User: What is the target?

Advisor: It is a response regulator from Cytophagales, or possibly one domain of it.

User: Here is its sequence: MMKKVECILLVDDDEATNYLNELMITELDLTEHLLQARNGKMALDLLQEHARQHQRLPNLILIDINMPVMDGFAFINAYRQLNLHSNPSLIAVLTTSPNASDMERVRNIGINDYIVKPLTEQILLKLLEKL

The starting binder is this nanobody: QVQLQESGGGLVQAGDSLRLSCTTSGSIFRIYAVGWFRQAPGEEREFGASITSRGRLYYADSVKGRFTISRDNAKNTVYLQMNSLKAEDTAVYYCAALVRFLDGYDNVEAYWGQGTQVTVSS

Predicted starting complex, target first:
């Protein structure tokens, strides 16, 4: 059964990556709504605005940890402190690094979904099964 | 295995036109989208134009009105017609495609070409 969710947020400073991931998600019809941000600060601002206006908050956040302005670790910490909704988003980290120390850093902040780029349909479907 | 091959790059004068081609080959079940991206020296790779399997067209503001993307499905080829070229258009142009394989896992992935150089002199 294809899993379709209400809202996904993509956070990545790489324009090409964001664009291809957007195309994949929309062409595969995986979500009703897709949100995007180019850094952690933009992502936080977008989420706070949606919360204020009682708009949809994402079921899934896919976030790159290496970003300017506000990196993924800083975003995750700030997002959790804001406590915007009672059923928090599933957060998955996207990275170019396959190394174990980066994986452990992500696990140590309570994130269990560590994805080495590139994003694929099968990776997305596995994440959506957890929702 | 999927391969994307760009062609049609070269050295031209400002105001000239070029047509780039991106041909996709290999064990392909379906192409969901093809996009053109470009990277100038010292810059990040940026979006130029794309066409989806449903025929939707998208253009970056910097090329809108000057570039036209089109597709020939019989040849698995996507074209980028670049008119009124400017020095600022100098870059390596890459195509990328979202593809599902005929065999193996039922999975959609992005594949990139090797790039073709476009140089616009004034």
């Amino acid at each position: 059964m294809m899993k379709k969710v209400e809202c996904i947020l993509l956070v990545d400073d790489d324009e090409a990556t964001n664009y291809l991931n957007e195309l994949m998600i929309t062409e595969l019809d995986l979500t009703e709504h897709l949100l995007q941000a180019r850094n952690g600060k933009m992502a936080l601002d977008l989420l706070q605005e949606h919360a204020r206006q009682h708009q949809r908050l994402p079921n899934l956040i896919l976030i790159d940890i290496n970003m300017p302005v506000m990196d993924g670790f800083a975003f995750i910490n700030a997002y959790r402190q804001l406590n915007l909704h009672s059923n928090p988003s599933l957060i998955a980290v996207l990275t170019t690094s396959p190394n174990a120390s980066d994986m452990e850093r992500v696990r140590n902040i309570g994130i269990n979904d560590y994805i080495v780029k590139p994003l694929t349909e099968q990776i997305l479907l596995k994440l959506l099964e957890k929702l | 295995q999927v391969q994307l091959q760009e062609s049609g790059g070269g050295l031209v004068q400002a105001g000239d036109s070029l047509r780039l081609s991106c041909t996709t080959s290999g064990s392909i079940f379906r192409i969901y989208a093809v996009g053109w991206f470009r990277q100038a020296p010292g810059e990040e790779r940026e979006f130029g134009a794309s066409i989806t399997s449903r025929g939707r067209l998208y253009y970056a503001d910097s090329v809108k009105g000057r570039f036209t993307i089109s597709r020939d499905n019989a040849k698995n080829t996507v074209y980028l017609q670049m008119n009124s070229l400017k020095a600022e258009d100098t870059a390596v142009y890459y195509c990328a495609a979202l593809v599902r394989f005929l065999d193996g896992y039922d999975n959609v992935e992005a594949y990139w070409g090797q790039g073709t150089q476009v140089t616009v002199s004034s």

Where do they meet?

Advisor: The site is mostly helical. The target offers a hydrophobic patch of A16, Y19, L20, L23, M24 and L28, along with acidic D13, D14, E15 and E27 and a stretch from P118 to L125. Numbering is sequential along each chain. Every structure and effect described here is computed rather than measured.

User: The first round makes S50E, T52S and R54T in the binder's CDR2. S50 hydrogen-bonds to target Y19, T52 rests against E27, and R54 grazes E27. Is the variant a stronger or weaker binder than the parent sequence?

Advisor: Much weaker, by prediction, with no reliable pose. Placing a charged glutamate beside target Y19 may be costly, but the three substitutions cannot be separated.

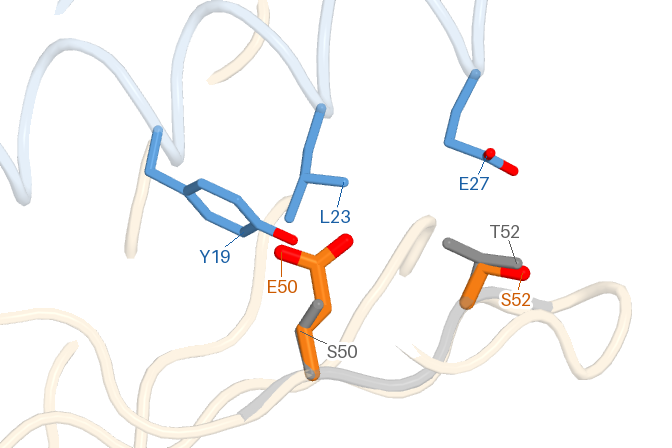
S50E and T52S near target Y19, L23 and E27, with old side chains gray, new ones orange and target residues blue. Throughout, dashed lines are the polar contacts of just the one model drawn; the description keeps to bonds found in a majority of the models.

User: In CDR3, the D106 backbone hydrogen-bonds to target Q122, while V108 contacts L28 and makes backbone hydrogen bonds with E121. Is D106Q with V108N deleterious?

Advisor: Yes, it is predicted to be severely deleterious. No dependable complex emerges, perhaps because polar asparagine suits the surface around target L28 poorly.

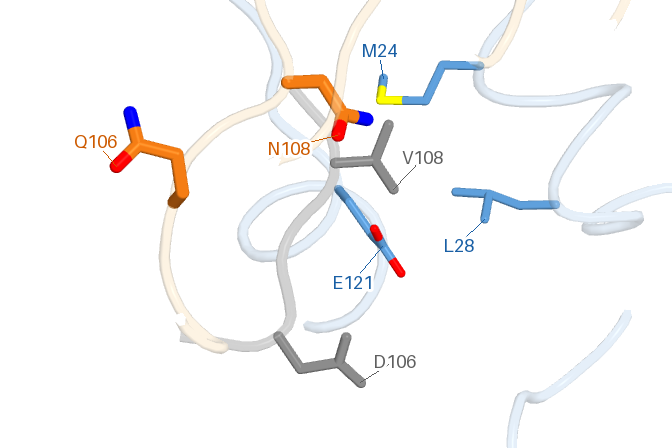
V108N and D106Q with target M24, L28 and E121.

User: Binder T52 touches target E27, and A110 just brushes L20. Is T52I with A110V an upgrade or a downgrade?

Advisor: A large predicted downgrade. I52 meets target L23 instead and V110 presses on L20, while binder Y32 loses L28 and D106 loses its bond to Q122. The added bulk may shift the binder out of position.

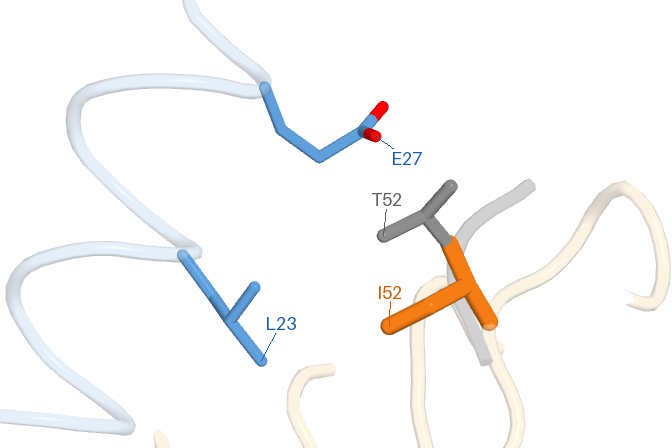
T52I beside target L23 and E27.

User: Binder L98 lies on target L23 and M24, N107 hydrogen-bonds to the backbone of E121 and Q122, and V108 meets L28 and E121. Might a variant with L98S, N107S and V108L bind more poorly?

Advisor: Yes, far poorer binding is expected, and the pose is uncertain. One plausible cause is that small, polar serine cannot cover the hydrophobic patch as L98 does.

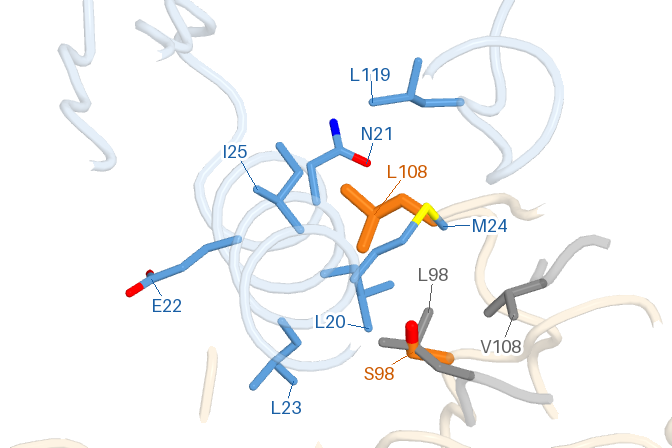
V108L and L98S near target L20, L23, M24 and L119.

User: Binder S50 hydrogen-bonds to target Y19, which Y58 only skims. If we swap in S50T and Y58W, does the binder hold on differently?

Advisor: Yes, its modelled hold loosens. Both new residues contact target Y19, and W58 reaches L23, but the hydrogen bond disappears. The extra packing may not repay that loss.

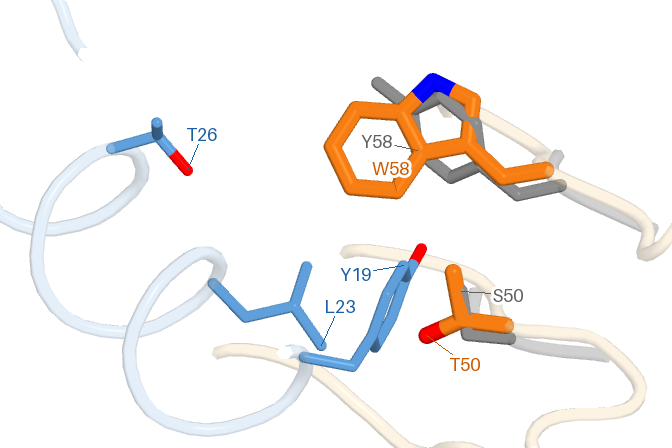
S50T and Y58W with target Y19, L23 and T26.

User: Next to V108 and its bonds with target E121, binder E109 leans on T120. Is the V108L, E109P variant stronger or weaker?

Advisor: It is predicted to be far weaker, with no trustworthy placement. Proline may distort the backbone that pairs with target E121, or leucine may be too large.

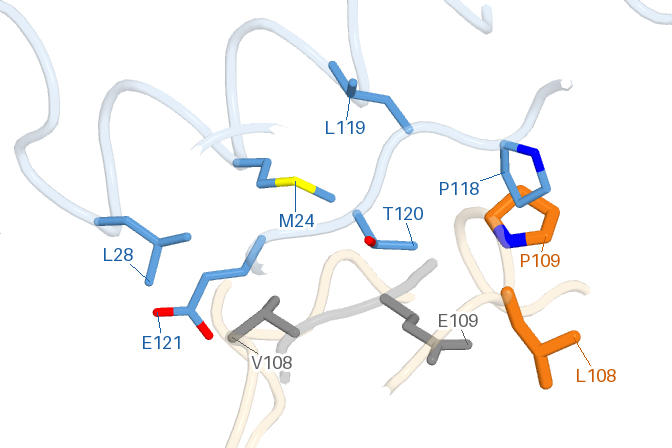
V108L and E109P near target M24, L28, T120 and E121.

User: Binder Y105 has no lasting target contact, and E109 sits on target T120. Is Y105G with E109Q deleterious?

Advisor: No, it is computed to be advantageous, and becomes the parent sequence. Q109 stays on target T120, the backbone bond to Q122 passes from binder D106 to G105, and V108 gains target M24. Removing a negative charge may suit this acidic site, and glycine may let the loop settle.

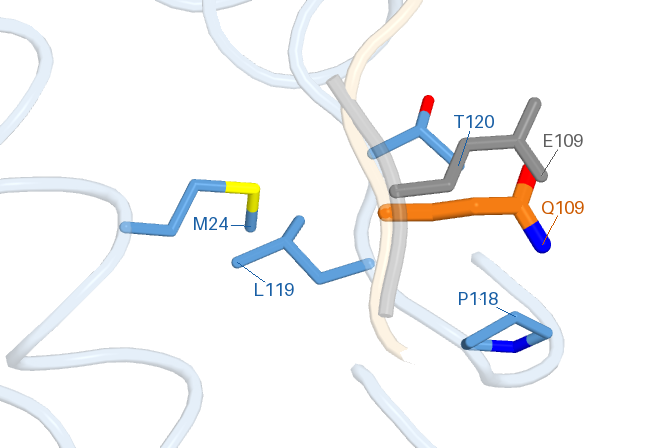
E109Q with target M24, P118, L119 and T120.

User: Binder L102 makes no steady contact, and D106 now only grazes target E121 and Q122. Is L102S with D106P an upgrade or a downgrade?

Advisor: A predicted upgrade, and both substitutions carry forward. P106 rests on target E121 and forms a backbone bond with Q122, replacing that of G105. Binder N107 trades its bonds to T120 and the E121 backbone for one from its own backbone to E121. Proline may stiffen the loop favorably while removing another negative charge.

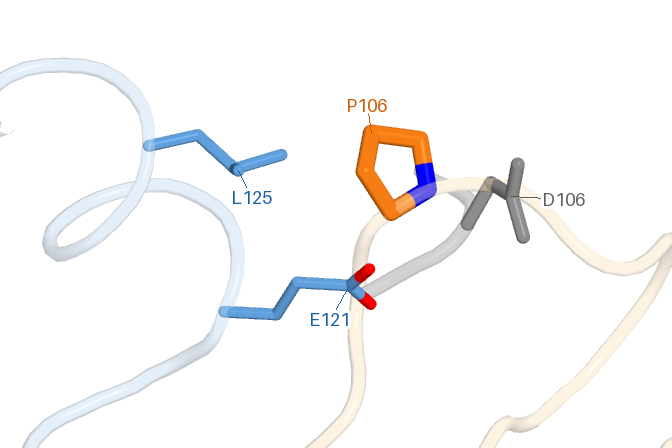
D106P beside target E121 and L125.

User: Y32 in CDR1 lies against target E27 and L28, and binder Q109 against T120. Might Y32V with Q109S bind more poorly?

Advisor: Yes, poorer binding is expected. V32 keeps only target E27, and S109 still meets T120. Elsewhere, binder A33 gains L23, P106 gains L125, and R54 forms a salt bridge with E27, so the contacts do not readily explain the decline.

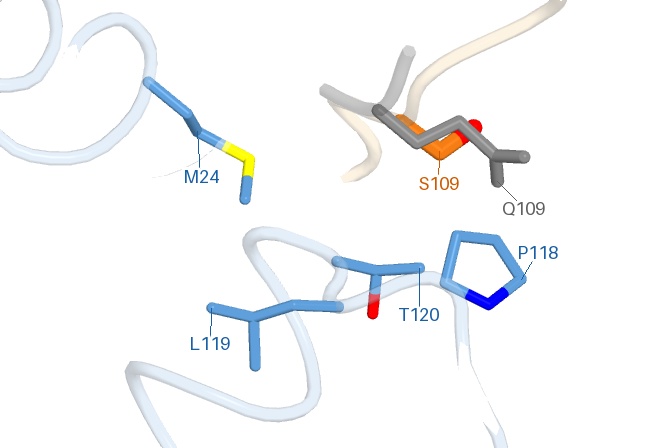
Q109S with target M24, P118, L119 and T120.

User: Binder Y32, L98 and V108 together cover target L23, M24, E27, L28 and E121. If we swap in Y32N, L98R and V108T, does the hold change?

Advisor: Yes, much of the predicted hold is lost, leaving no clear pose. More polar side chains, especially charged arginine, probably suit the hydrophobic patch badly.

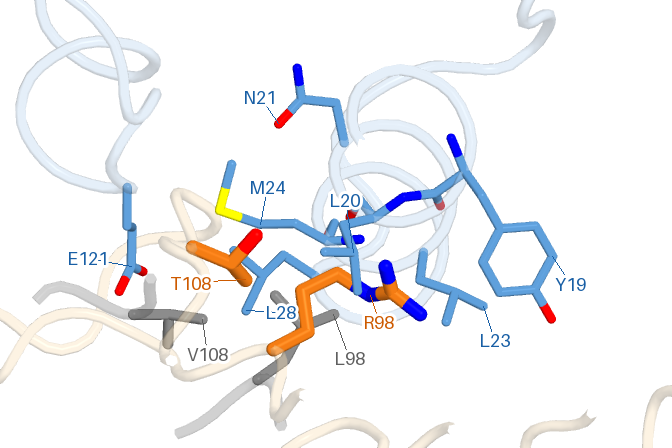
V108T and L98R near target L23, M24, L28 and E121.

User: Binder A96 contacts target L20, while P106 and N107 make backbone bonds to Q122 and E121, respectively. Is a variant with A96S, P106A and N107H stronger or weaker?

Advisor: Much weaker in the prediction, with its position unresolved. Polarity beside target L20 or lost proline rigidity could contribute, though this round isolates neither.

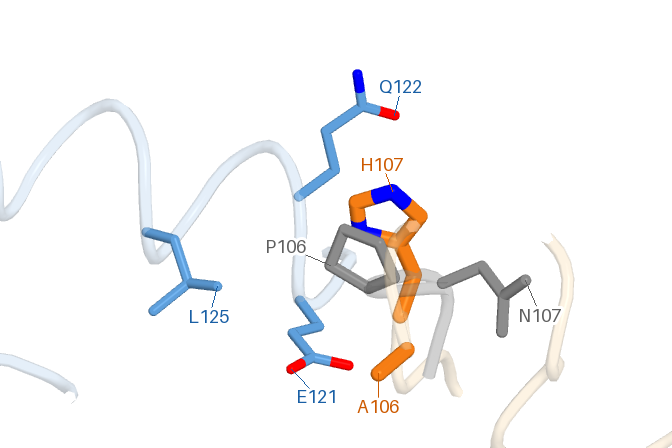
P106A and N107H with target E121, Q122 and L125.

User: Binder Y32 still touches target E27 and L28, and S50 bonds to Y19. Is Y32H with S50F deleterious?

Advisor: No, it is predicted to be neutral, so the parent sequence stays. H32 hardly reaches target E27 and L28, while F50 spreads over Y19, L20 and L23. Broader hydrophobic contact may offset the missing hydrogen bond.

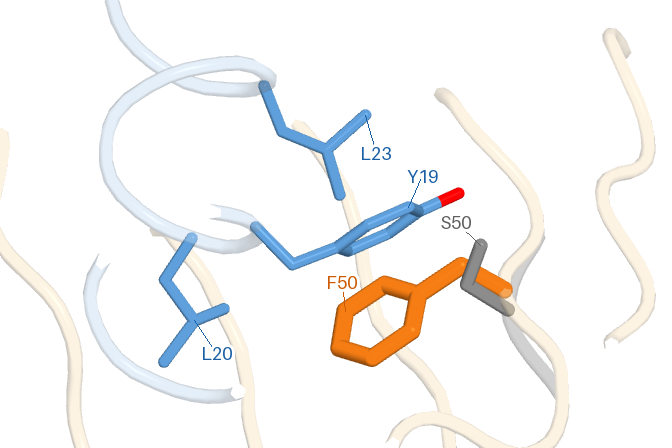
S50F against target Y19, L20 and L23.

User: Binder P106 engages target E121 and Q122, and A110 lightly touches L20. Is P106S with A110K an upgrade or a downgrade?

Advisor: A steep computed downgrade, without a credible pose. Serine may slacken the loop, and lysine may be too long and charged beside target L20.

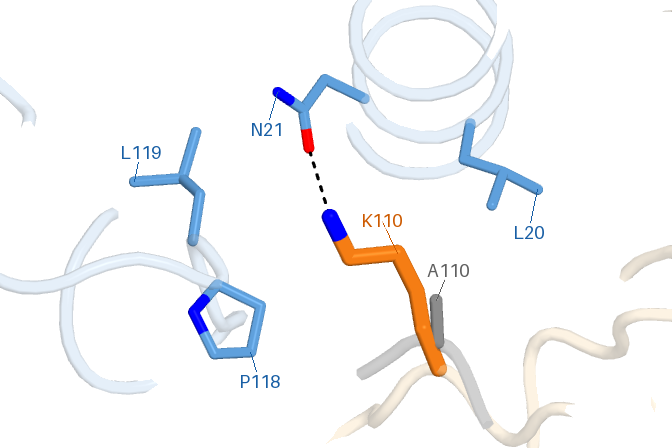
A110K near target L20, N21, P118 and L119.

User: Binder R30 has no stable contact, Y32 meets target E27 and L28, and G105 brushes E121. Might R30S, Y32K and G105K together bind more poorly?

Advisor: No, better binding is expected, and this becomes the parent sequence. K32 and K105 only graze target E27 and E121, respectively, while binder A33 gains L23 and P106 gains L125. The lysines may complement those acids without forming salt bridges, but no single substitution can be credited.

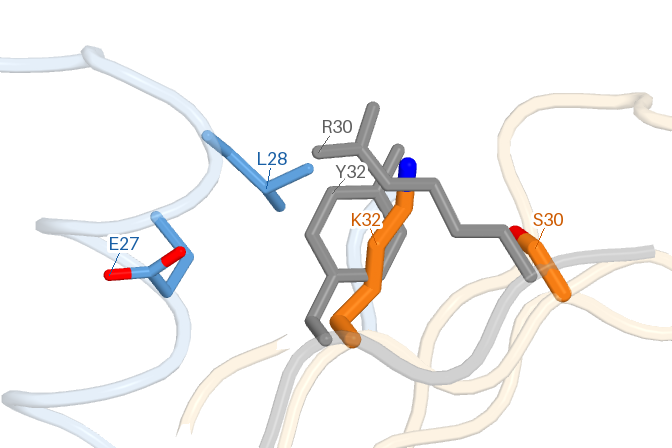
Y32K and R30S with target E27 and L28.

User: Binder G104 lacks a steady contact, and Q109 rests on target T120. If we swap in G104S and Q109E, does the binder hold on differently?

Advisor: Yes, its predicted hold drops sharply. S104 stays unengaged and E109 keeps target T120, but P106 loses its Q122 bond and V108 loses M24. This fits the earlier hint that negative charge at 109 is unfavorable, although replacing glycine could also reshape the loop.

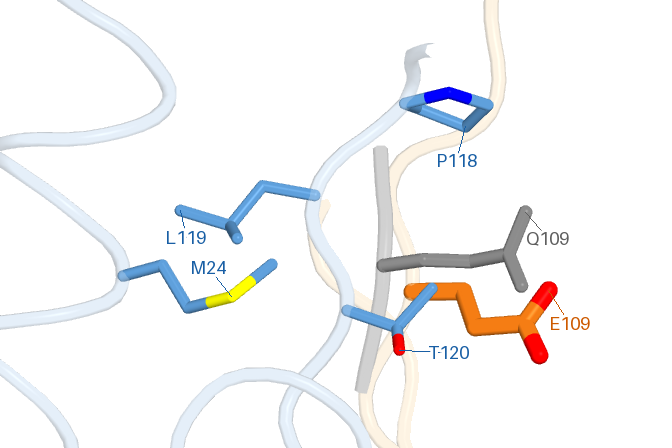
Q109E with target M24, P118, L119 and T120.

User: Which design comes out best overall?

Advisor: The one carrying R30S, Y32K, L102S, Y105K, D106P and E109Q relative to the start. It is predicted to bind far better, with a confidently modelled interface: QVQLQESGGGLVQAGDSLRLSCTTSGSIFSIKAVGWFRQAPGEEREFGASITSRGRLYYADSVKGRFTISRDNAKNTVYLQMNSLKAEDTAVYYCAALVRFSDGKPNVQAYWGQGTQVTVSS

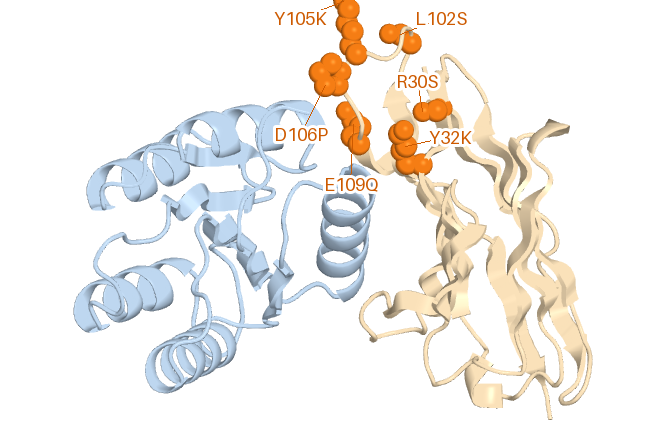
The final complex, with the target pale blue, the binder pale orange and side chains that differ from the start as orange spheres.

User: What does this target want from a binder?

Advisor: The predictions favor hydrophobic cover for target A16, Y19, L20, L23 and M24, supplied by binder F37, F47 and W112 in the framework along with A33, A96 and L98. Binder position 50 can address Y19 through serine's hydrogen bond or, apparently, phenylalanine's packing. In CDR3 they favor P106, N107 and V108, whose backbones bond to target E121 and Q122, plus neutral glutamine at 109. Lysines at 32 and 105 appear to suit the acidic rim.

They disfavor variants with polar replacements at 96, 98 or 108, leucine at 108, bulk at 110, glutamate at 50 or 109, or loss of P106. Because the substitutions come in groups, each single-position preference remains an inference.